Binder mutations at the surface of CheW

The target is the chemotaxis protein CheW from Rhodoblastus sp.

Target sequence: MSFEPSRMSSEAPRAAANALDGYFSIKVADDVFGLPVTRVQTIFRIGPVTRAPGGPRDIVGLVNLRGKIVTAVSLRRRLGLKAEGDGPGSLAIGIEHAGEAFALLVDEIGDVLSLAPDTTVAPPPHIARGRAKFAAAYHRVAGTLMPLLNIDAVFDFTEDR

Starting binder: MSIPEFLAETFRELAEEYPENREEYEKTAEAAQEYVDKGKYGKFDDKFQDLIDKFIEFVRENQ

Predicted structure:
């Protein structure tokens, strides 16, 4: 009898299922957000930035992502924080939104986390309204509260102009 | 779990679950383990970026 485990199994491999359910933790100043691994196209350090005067303030400019020019957005600026860490060497996450690739600038990327649906909690009552739109949900993780990043809101500049 | 620890563990398990890719996945796990052993995670040099890219490719192909 020849045994071919991948052909004989009707169940998804456990490691594959765990990978698809994971979240990167990302840090911006004192804030930590969860970001689904399925929404990340890459993680990289940006090179030279081509400035785009006259555009939305939260757009830092254009950067090269593996030969493709993409818009670099500062999560710090989106959250209304002091503009820092937006030059060459800064850490960025490649994310697709509405068919377009972006580079989202963050301060740090921490861990990979598993977030069970039953850890979801109500939004805290003290979140400033301008920052609440960037959280898609809230989870209790190891006794602390972690928002999930609202990716669609981060890259939606139609209301900013 | 840190990203290098996660990558090493994940690709070790994937090598067992996908025998047709065992050699490739074991090499990826070993490369990630070097970052764990040497405490280099978070630097995102070209080699570490390649490890992240292998993981993202796996996720994309298995969604």
């Amino acid at each position: 009898m020849s045994f071919e485990p991948s052909r004989m199994s009707s169940e998804a491999p456990r490691a594959a299922a765990n990978a698809l359910d994971g979240y990167f933790s990302i840090k911006v100043a004192d804030d930590v957000f969860g970001l689904p691994v399925t929404r990340v196209q890459t993680i990289f350090r940006i090179g030279p930035v081509t400035r785009a005067p006259g555009g939305p303030r939260d757009i830092v400019g254009l950067v090269n992502l593996r030969g493709k020019i993409v818009t670099a957005v500062s999560l710090r600026r989106r959250l209304g924080l002091k503009a820092e860490g937006d030059g060459p060497g800064s850490l960025a996450i490649g994310i697709e939104h509405a068919g377009e690739a972006f580079a989202l600038l963050v301060d740090e990327i921490g861990d990979v986390l598993s977030l069970a649906p039953d850890t979801t909690v109500a939004p805290p009552p003290h979140i400033a309204r301008g920052r609440a739109k960037f959280a898609a949900a809230y989870h209790r993780v190891a006794g602390t509260l972690m928002p999930l990043l609202n990716i669609d809101a981060v890259f939606d500049f139609t209301e900013d102009r | 779990m840190s990203i290098p620890e996660f990558l090493a563990e994940t690709f070790r398990e994937l090598a067992e679950e996908y025998p047709e890719n065992r050699e490739e996945y074991e090499k990826t796990a070993e490369a990630a383990q070097e970052y764990v052993d040497k405490g280099k995670y978070g630097k995102f040099d070209d080699k570490f970026q390649d490890l992240i890219d292998k993981f993202i490719e796996f996720v994309r192909e298995n969604q």

Every structure and effect reported here comes from computational prediction, not from measurement.

Q: Is the binder mutation E13F, in helix 1, deleterious to predicted binding?

A: Yes, strongly, compared with the parent (the best design so far, here the starting binder). E13 only grazes target A15. The phenylalanine rests on target A16, but the pose shifts, and binder L14 and E17 lose contacts along target residues 13 to 15. The ring may be too bulky here.

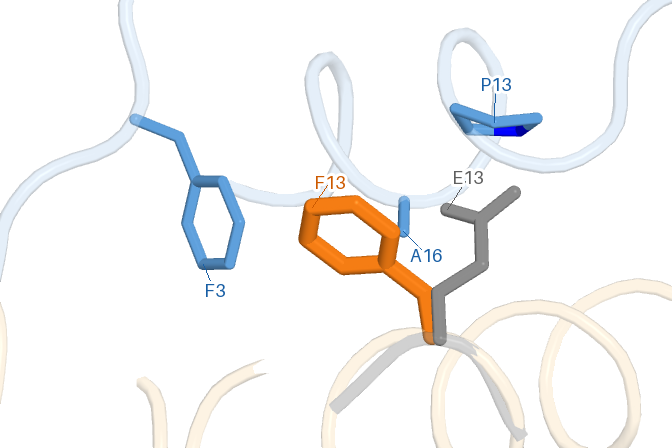
E13F near target F3, P13 and A16, with the old binder laid onto the new pose; in close-ups the old side chain is gray, the new one orange and target residues blue. Only one of the repeated predictions is pictured each time, with dashes for its possible hydrogen bonds; the discussion ignores those that don't recur across predictions.

Q: Categorise V59H, in helix 3: affinity-enhancing, affinity-reducing or affinity-neutral?

A: Affinity-reducing in the prediction, by a wide margin. V59 nestles against target L20, V37 and T38, whereas the histidine variant cannot be placed reliably. A larger, polar ring probably fits this mostly nonpolar patch poorly.

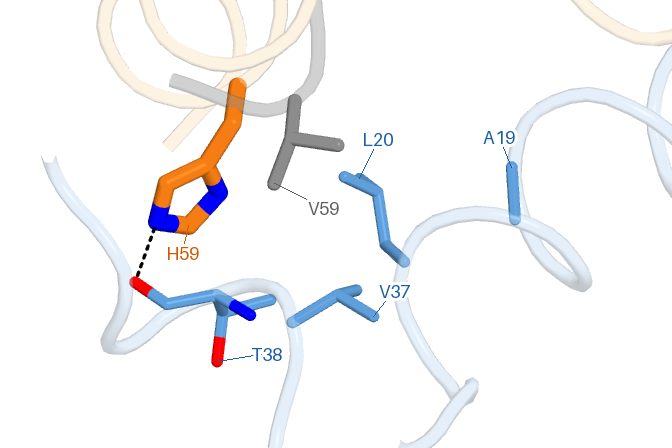
V59H with target A19, L20, V37 and T38.

Q: Q49D, in helix 3: keep or toss?

A: Toss; predicted binding worsens sharply. Q49 lies against target F44, while the shorter aspartate only brushes target I43, F44 and R66. It likely gives up packing and brings charge beside hydrophobic residues, with no salt bridge in return.

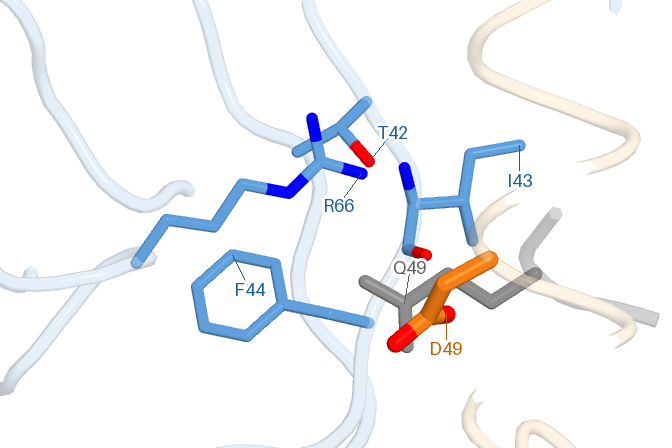
Q49D with target T42, I43, F44 and R66.

Q: Is F6L (helix 1) with I52M (helix 3) favourable or unfavourable for binding?

A: Unfavourable, as modelled. L6 keeps the phenylalanine's contact with target V112 and adds A15 and A19. However, M52 gives up the isoleucine's packing on target I43 and merely skims T42, and binder E17 loses a hydrogen bond. Either mutation could be responsible.

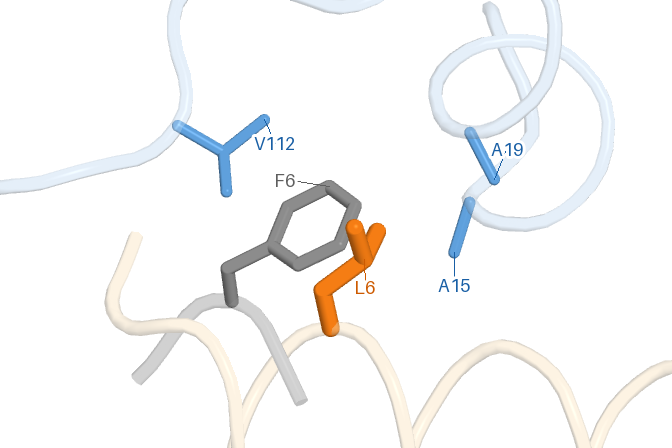
F6L with target A15, A19 and V112.

Q: How do the loop mutations M1V and Y18F change affinity?

A: They are predicted to lower it. V1 retains the hydrogen bond to target V112, as expected for a bond between backbones. Y18 leans on target P13, but F18 finds no lasting partner. That loss is a plausible cause, though it is not tested alone.

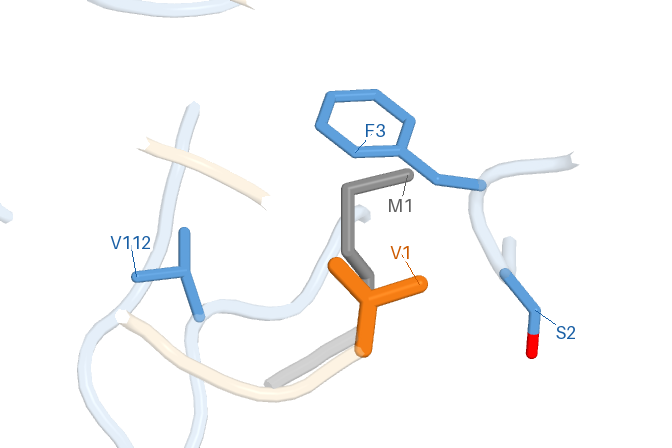
M1V with target S2, F3 and V112, the old binder laid onto the new pose.

Q: Is F6W, in helix 1, deleterious to binding?

A: No, it is predicted to be about neutral, and the parent stays. The larger ring extends from target V112 to F24 and V37. Meanwhile helix 3 trades contacts, gaining a salt bridge from D50 to target R66 but losing the hydrogen bond from D53 to target T42. Gains and losses may cancel.

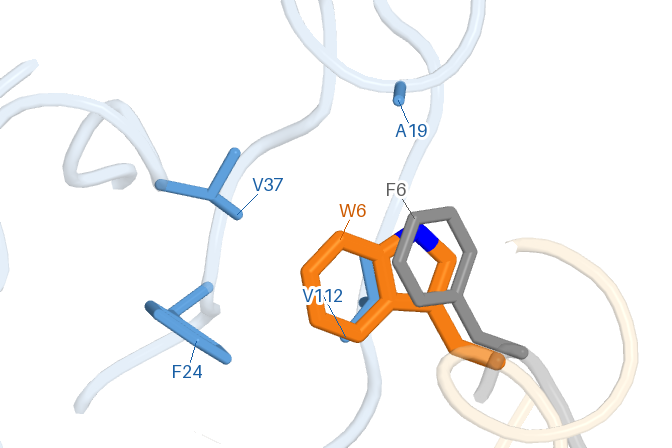
F6W with target A19, F24, V37 and V112.

Q: How would you categorise E13M with E17L, both in helix 1?

A: Affinity-reducing, according to the prediction. M13 makes firmer contact with target A15, and L17 moves from target P13 and A15 to M8 and A12. Leucine cannot replace the hydrogen bonds from E17 to the backbone of target R14 and A15, which may outweigh the new packing.

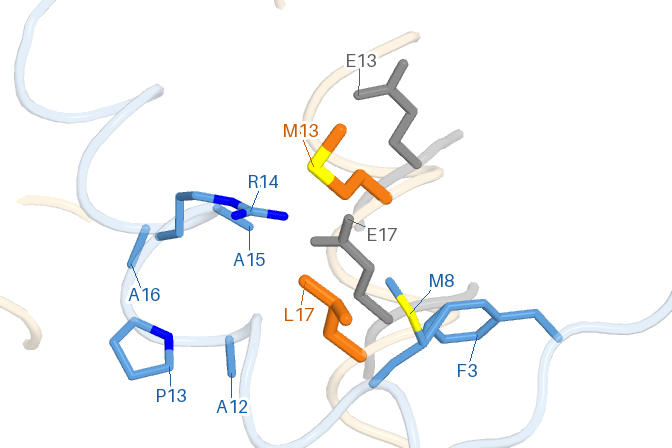
E17L and E13M with target M8, A12, P13, R14, A15 and A16.

Q: F6N in helix 1 with Q63L at the C-terminus: keep or toss?

A: Toss; computed binding is far worse. Both positions keep their partners, target V112 and T38 respectively, but binder M1 loses its backbone bond to V112. A small polar residue at position 6 may support that end of the binder poorly, although Q63L could also contribute.

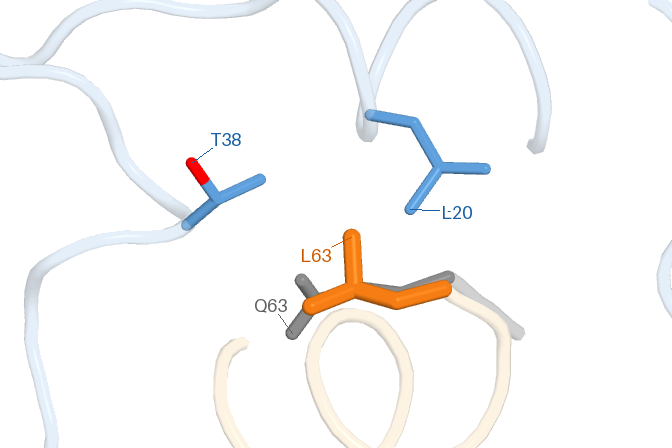
Q63L with target L20 and T38.

Q: State whether E20D, in a binder loop, is favourable or unfavourable.

A: Neither; it looks neutral in the prediction and is not carried forward. Neither residue touches the target consistently, and the negative charge is preserved.

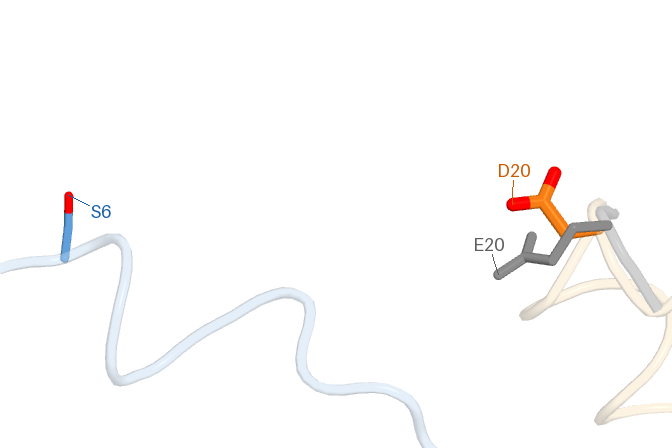
E20D with target S6.

Q: How does T10I (helix 1) with F44M (a loop) change affinity?

A: The prediction lowers it. T10 scarcely reaches target A15, while I10 packs against A15 and A19. Binder F44 sits on target I43, L91 and I109, and methionine exchanges I109 for R45. A flexible chain may fill this hydrophobic patch less well, but the two effects cannot be separated.

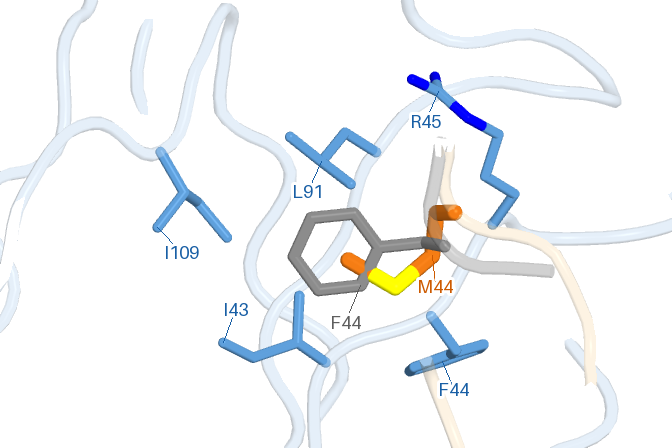
Binder F44M with target I43, F44, R45, L91 and I109.

Q: Is E20F (a loop) with F55E (helix 3) deleterious?

A: Yes, severely so in the prediction, and no dependable pose emerges. E20 has no regular partner, whereas F55 covers target A19, F24 and V37. Placing a charge on that nonpolar surface is the likelier cause.

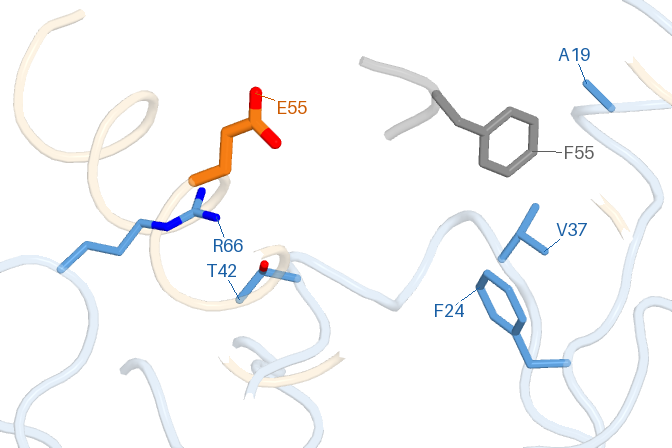
F55E with target A19, F24, V37, T42 and R66, the variant laid onto the earlier design's pose.

Q: Which category fits F55V with N62M, both in helix 3?

A: Strongly affinity-reducing, as computed, again without a trustworthy pose. N62 hardly touches target L20, so suspicion falls on position 55. Valine is hydrophobic, but probably too small to span target A19, F24 and V37.

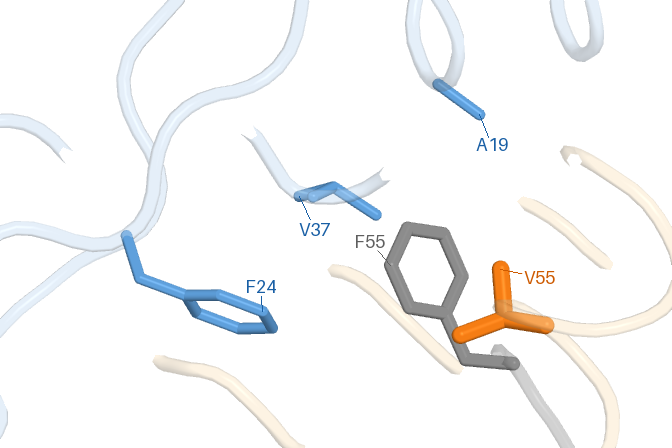
F55V with target A19, F24 and V37.

Q: D53E, in helix 3: keep or toss?

A: Either; predicted binding is about unchanged, so the parent stays. Glutamate preserves both the hydrogen bond to target T42 and the salt bridge to R66. Some contacts form nearby, while binder Q49 and Q63 lose theirs. Either acidic side chain seems to serve.

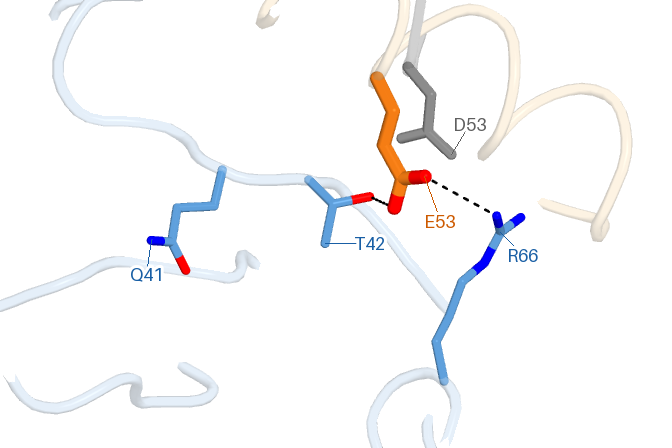
D53E with target Q41, T42 and R66.

Q: Is I56L, in helix 3, favourable or unfavourable?

A: Favourable, with a large predicted gain, and this variant becomes the parent. I56 contacts target V40 and Q41, while leucine contacts F24, V40 and T42. Binder R60 also gains a hydrogen bond to the backbone of target Q41, despite approaching the like-charged R66. Leucine branches farther from the backbone, which probably lets it reach the aromatic ring of F24.

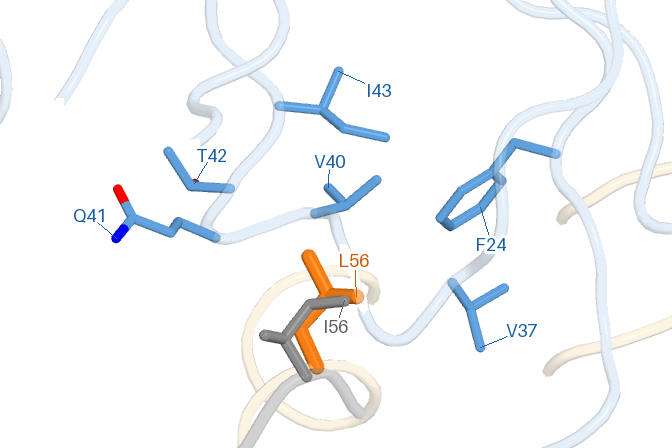
I56L with target F24, V37, V40, Q41, T42 and I43.

Q: What do F6R and E17D, both in helix 1, do to affinity?

A: They are predicted to lower it greatly. R6 stays on target V112 and bonds to its backbone, but brings charge to a nonpolar contact. The shorter D17 keeps target P13 and the bond to A15, yet loses the bond to R14 and the packing on A15. Both changes could be costly.

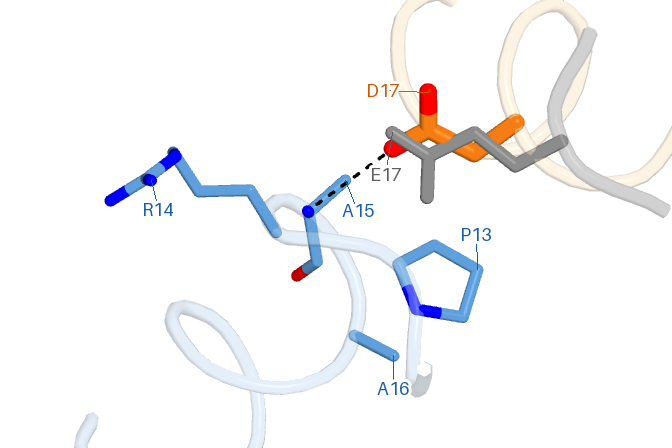
E17D with target P13, R14, A15 and A16.

Q: Is N62W with Q63T, at the end of helix 3 and just beyond, deleterious?

A: Yes, heavily, in the prediction. Where N62 just brushes target L20, tryptophan reaches A12, P13 and A16, and T63 remains on target T38. Binder E17 loses its packing on target A15, and binder V59 loses target L20. These contacts do not clearly explain so large a drop.

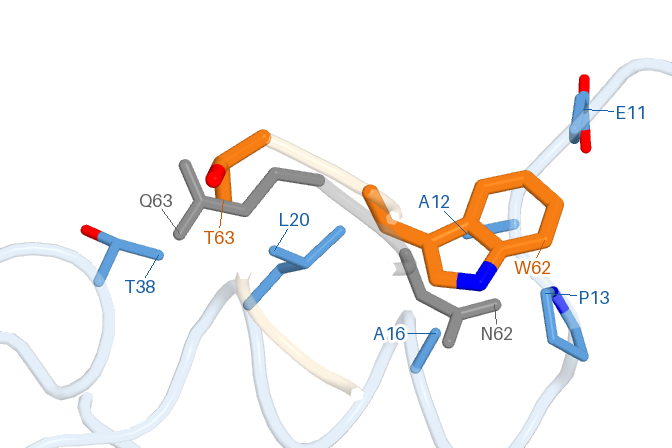
N62W and Q63T with target E11, A12, P13, A16, L20 and T38.

Q: Categorise L14A (helix 1) with Q49L (helix 3).

A: Affinity-enhancing, as predicted, and both join I56L in the new parent. A14 largely withdraws from target A15, which binder E13 and F58 now contact. Leucine at position 49 packs on target I43, where glutamine lay on F44. A nonpolar residue plausibly suits this strand, consistent with the poor result for aspartate, but neither mutation can take the credit alone.

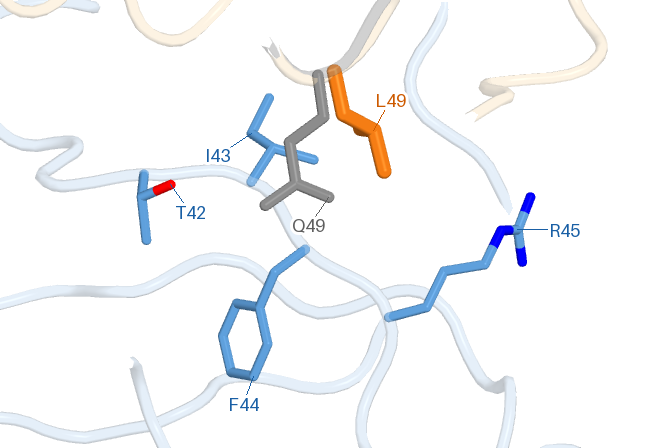
Q49L with target T42, I43, F44 and R45.

Q: E26L (helix 2) with F44L (a loop): keep or toss?

A: Either; modelled binding is essentially unaffected, and the parent stays. Position 26 makes no persistent contact before or after. L44 keeps target L91 and the backbone hydrogen bond to R45. It loses target I109, but binder I3 picks that residue up, perhaps compensating.

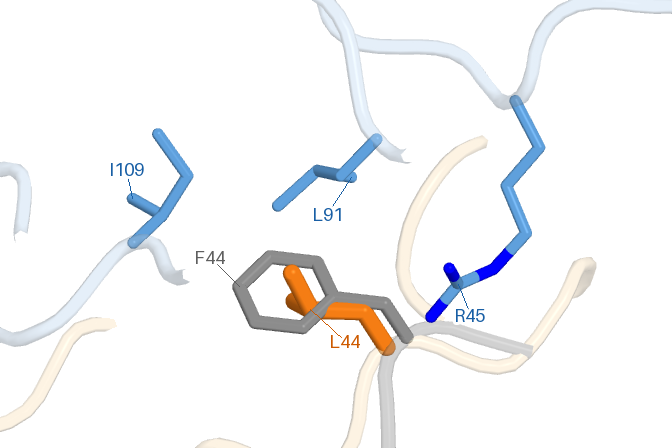
F44L with target R45, L91 and I109.

Q: State whether F55M with V59I, both in helix 3, is favourable or unfavourable.

A: Unfavourable, by the prediction. M55 only grazes target F24, where phenylalanine packs against A19, F24 and V37. I59 leaves target V37 and T38 for A19, and binder L56 loses target F24 too. Together the mutations appear to loosen the hydrophobic centre of the interface.

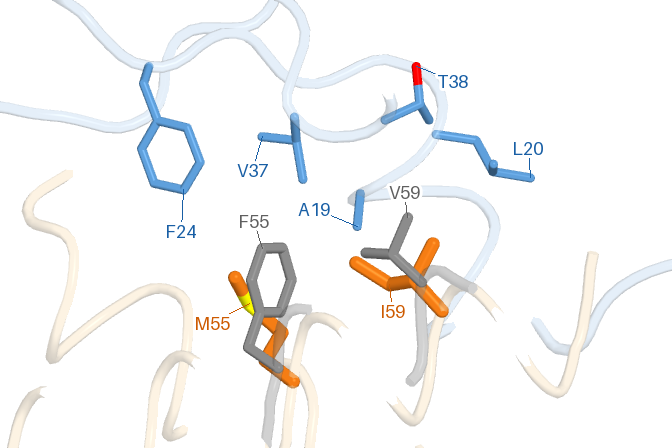
V59I and F55M with target A19, L20, F24, V37 and T38.

The best design carries L14A, Q49L and I56L. It has a confidently modelled interface and is predicted to bind far better than the starting binder.

Final sequence: MSIPEFLAETFREAAEEYPENREEYEKTAEAAQEYVDKGKYGKFDDKFLDLIDKFLEFVRENQ

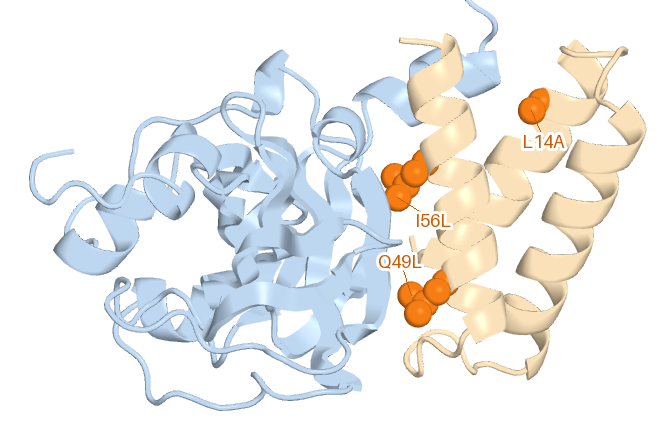
The final complex, with the target pale blue, the binder pale orange and side chains that differ from the start as orange spheres.

Against CheW, the predictions favour a closely fitted hydrophobic face on binder helix 3: phenylalanine at 55 over target A19, F24 and V37, leucine at 56 reaching F24 and V40, and valine at 59 against V37 and T38. Binder L49 and I52 cover target I43, with L49 supported only in combination with A14. Position 44 appears to accept phenylalanine or leucine against target L91, and position 6 does best with an aromatic residue beside target V112.

Around this core, the predictions favour an acidic residue at binder position 53 for target T42 and R66, and glutamate at 17 for the backbone of target R14 and A15. They argue against phenylalanine at 13, aspartate at 49 and histidine at 59. Paired mutations also caution against replacing F55, putting polar residues at 6, or adding bulk at 62. Extra contacts alone do not ensure better predicted binding.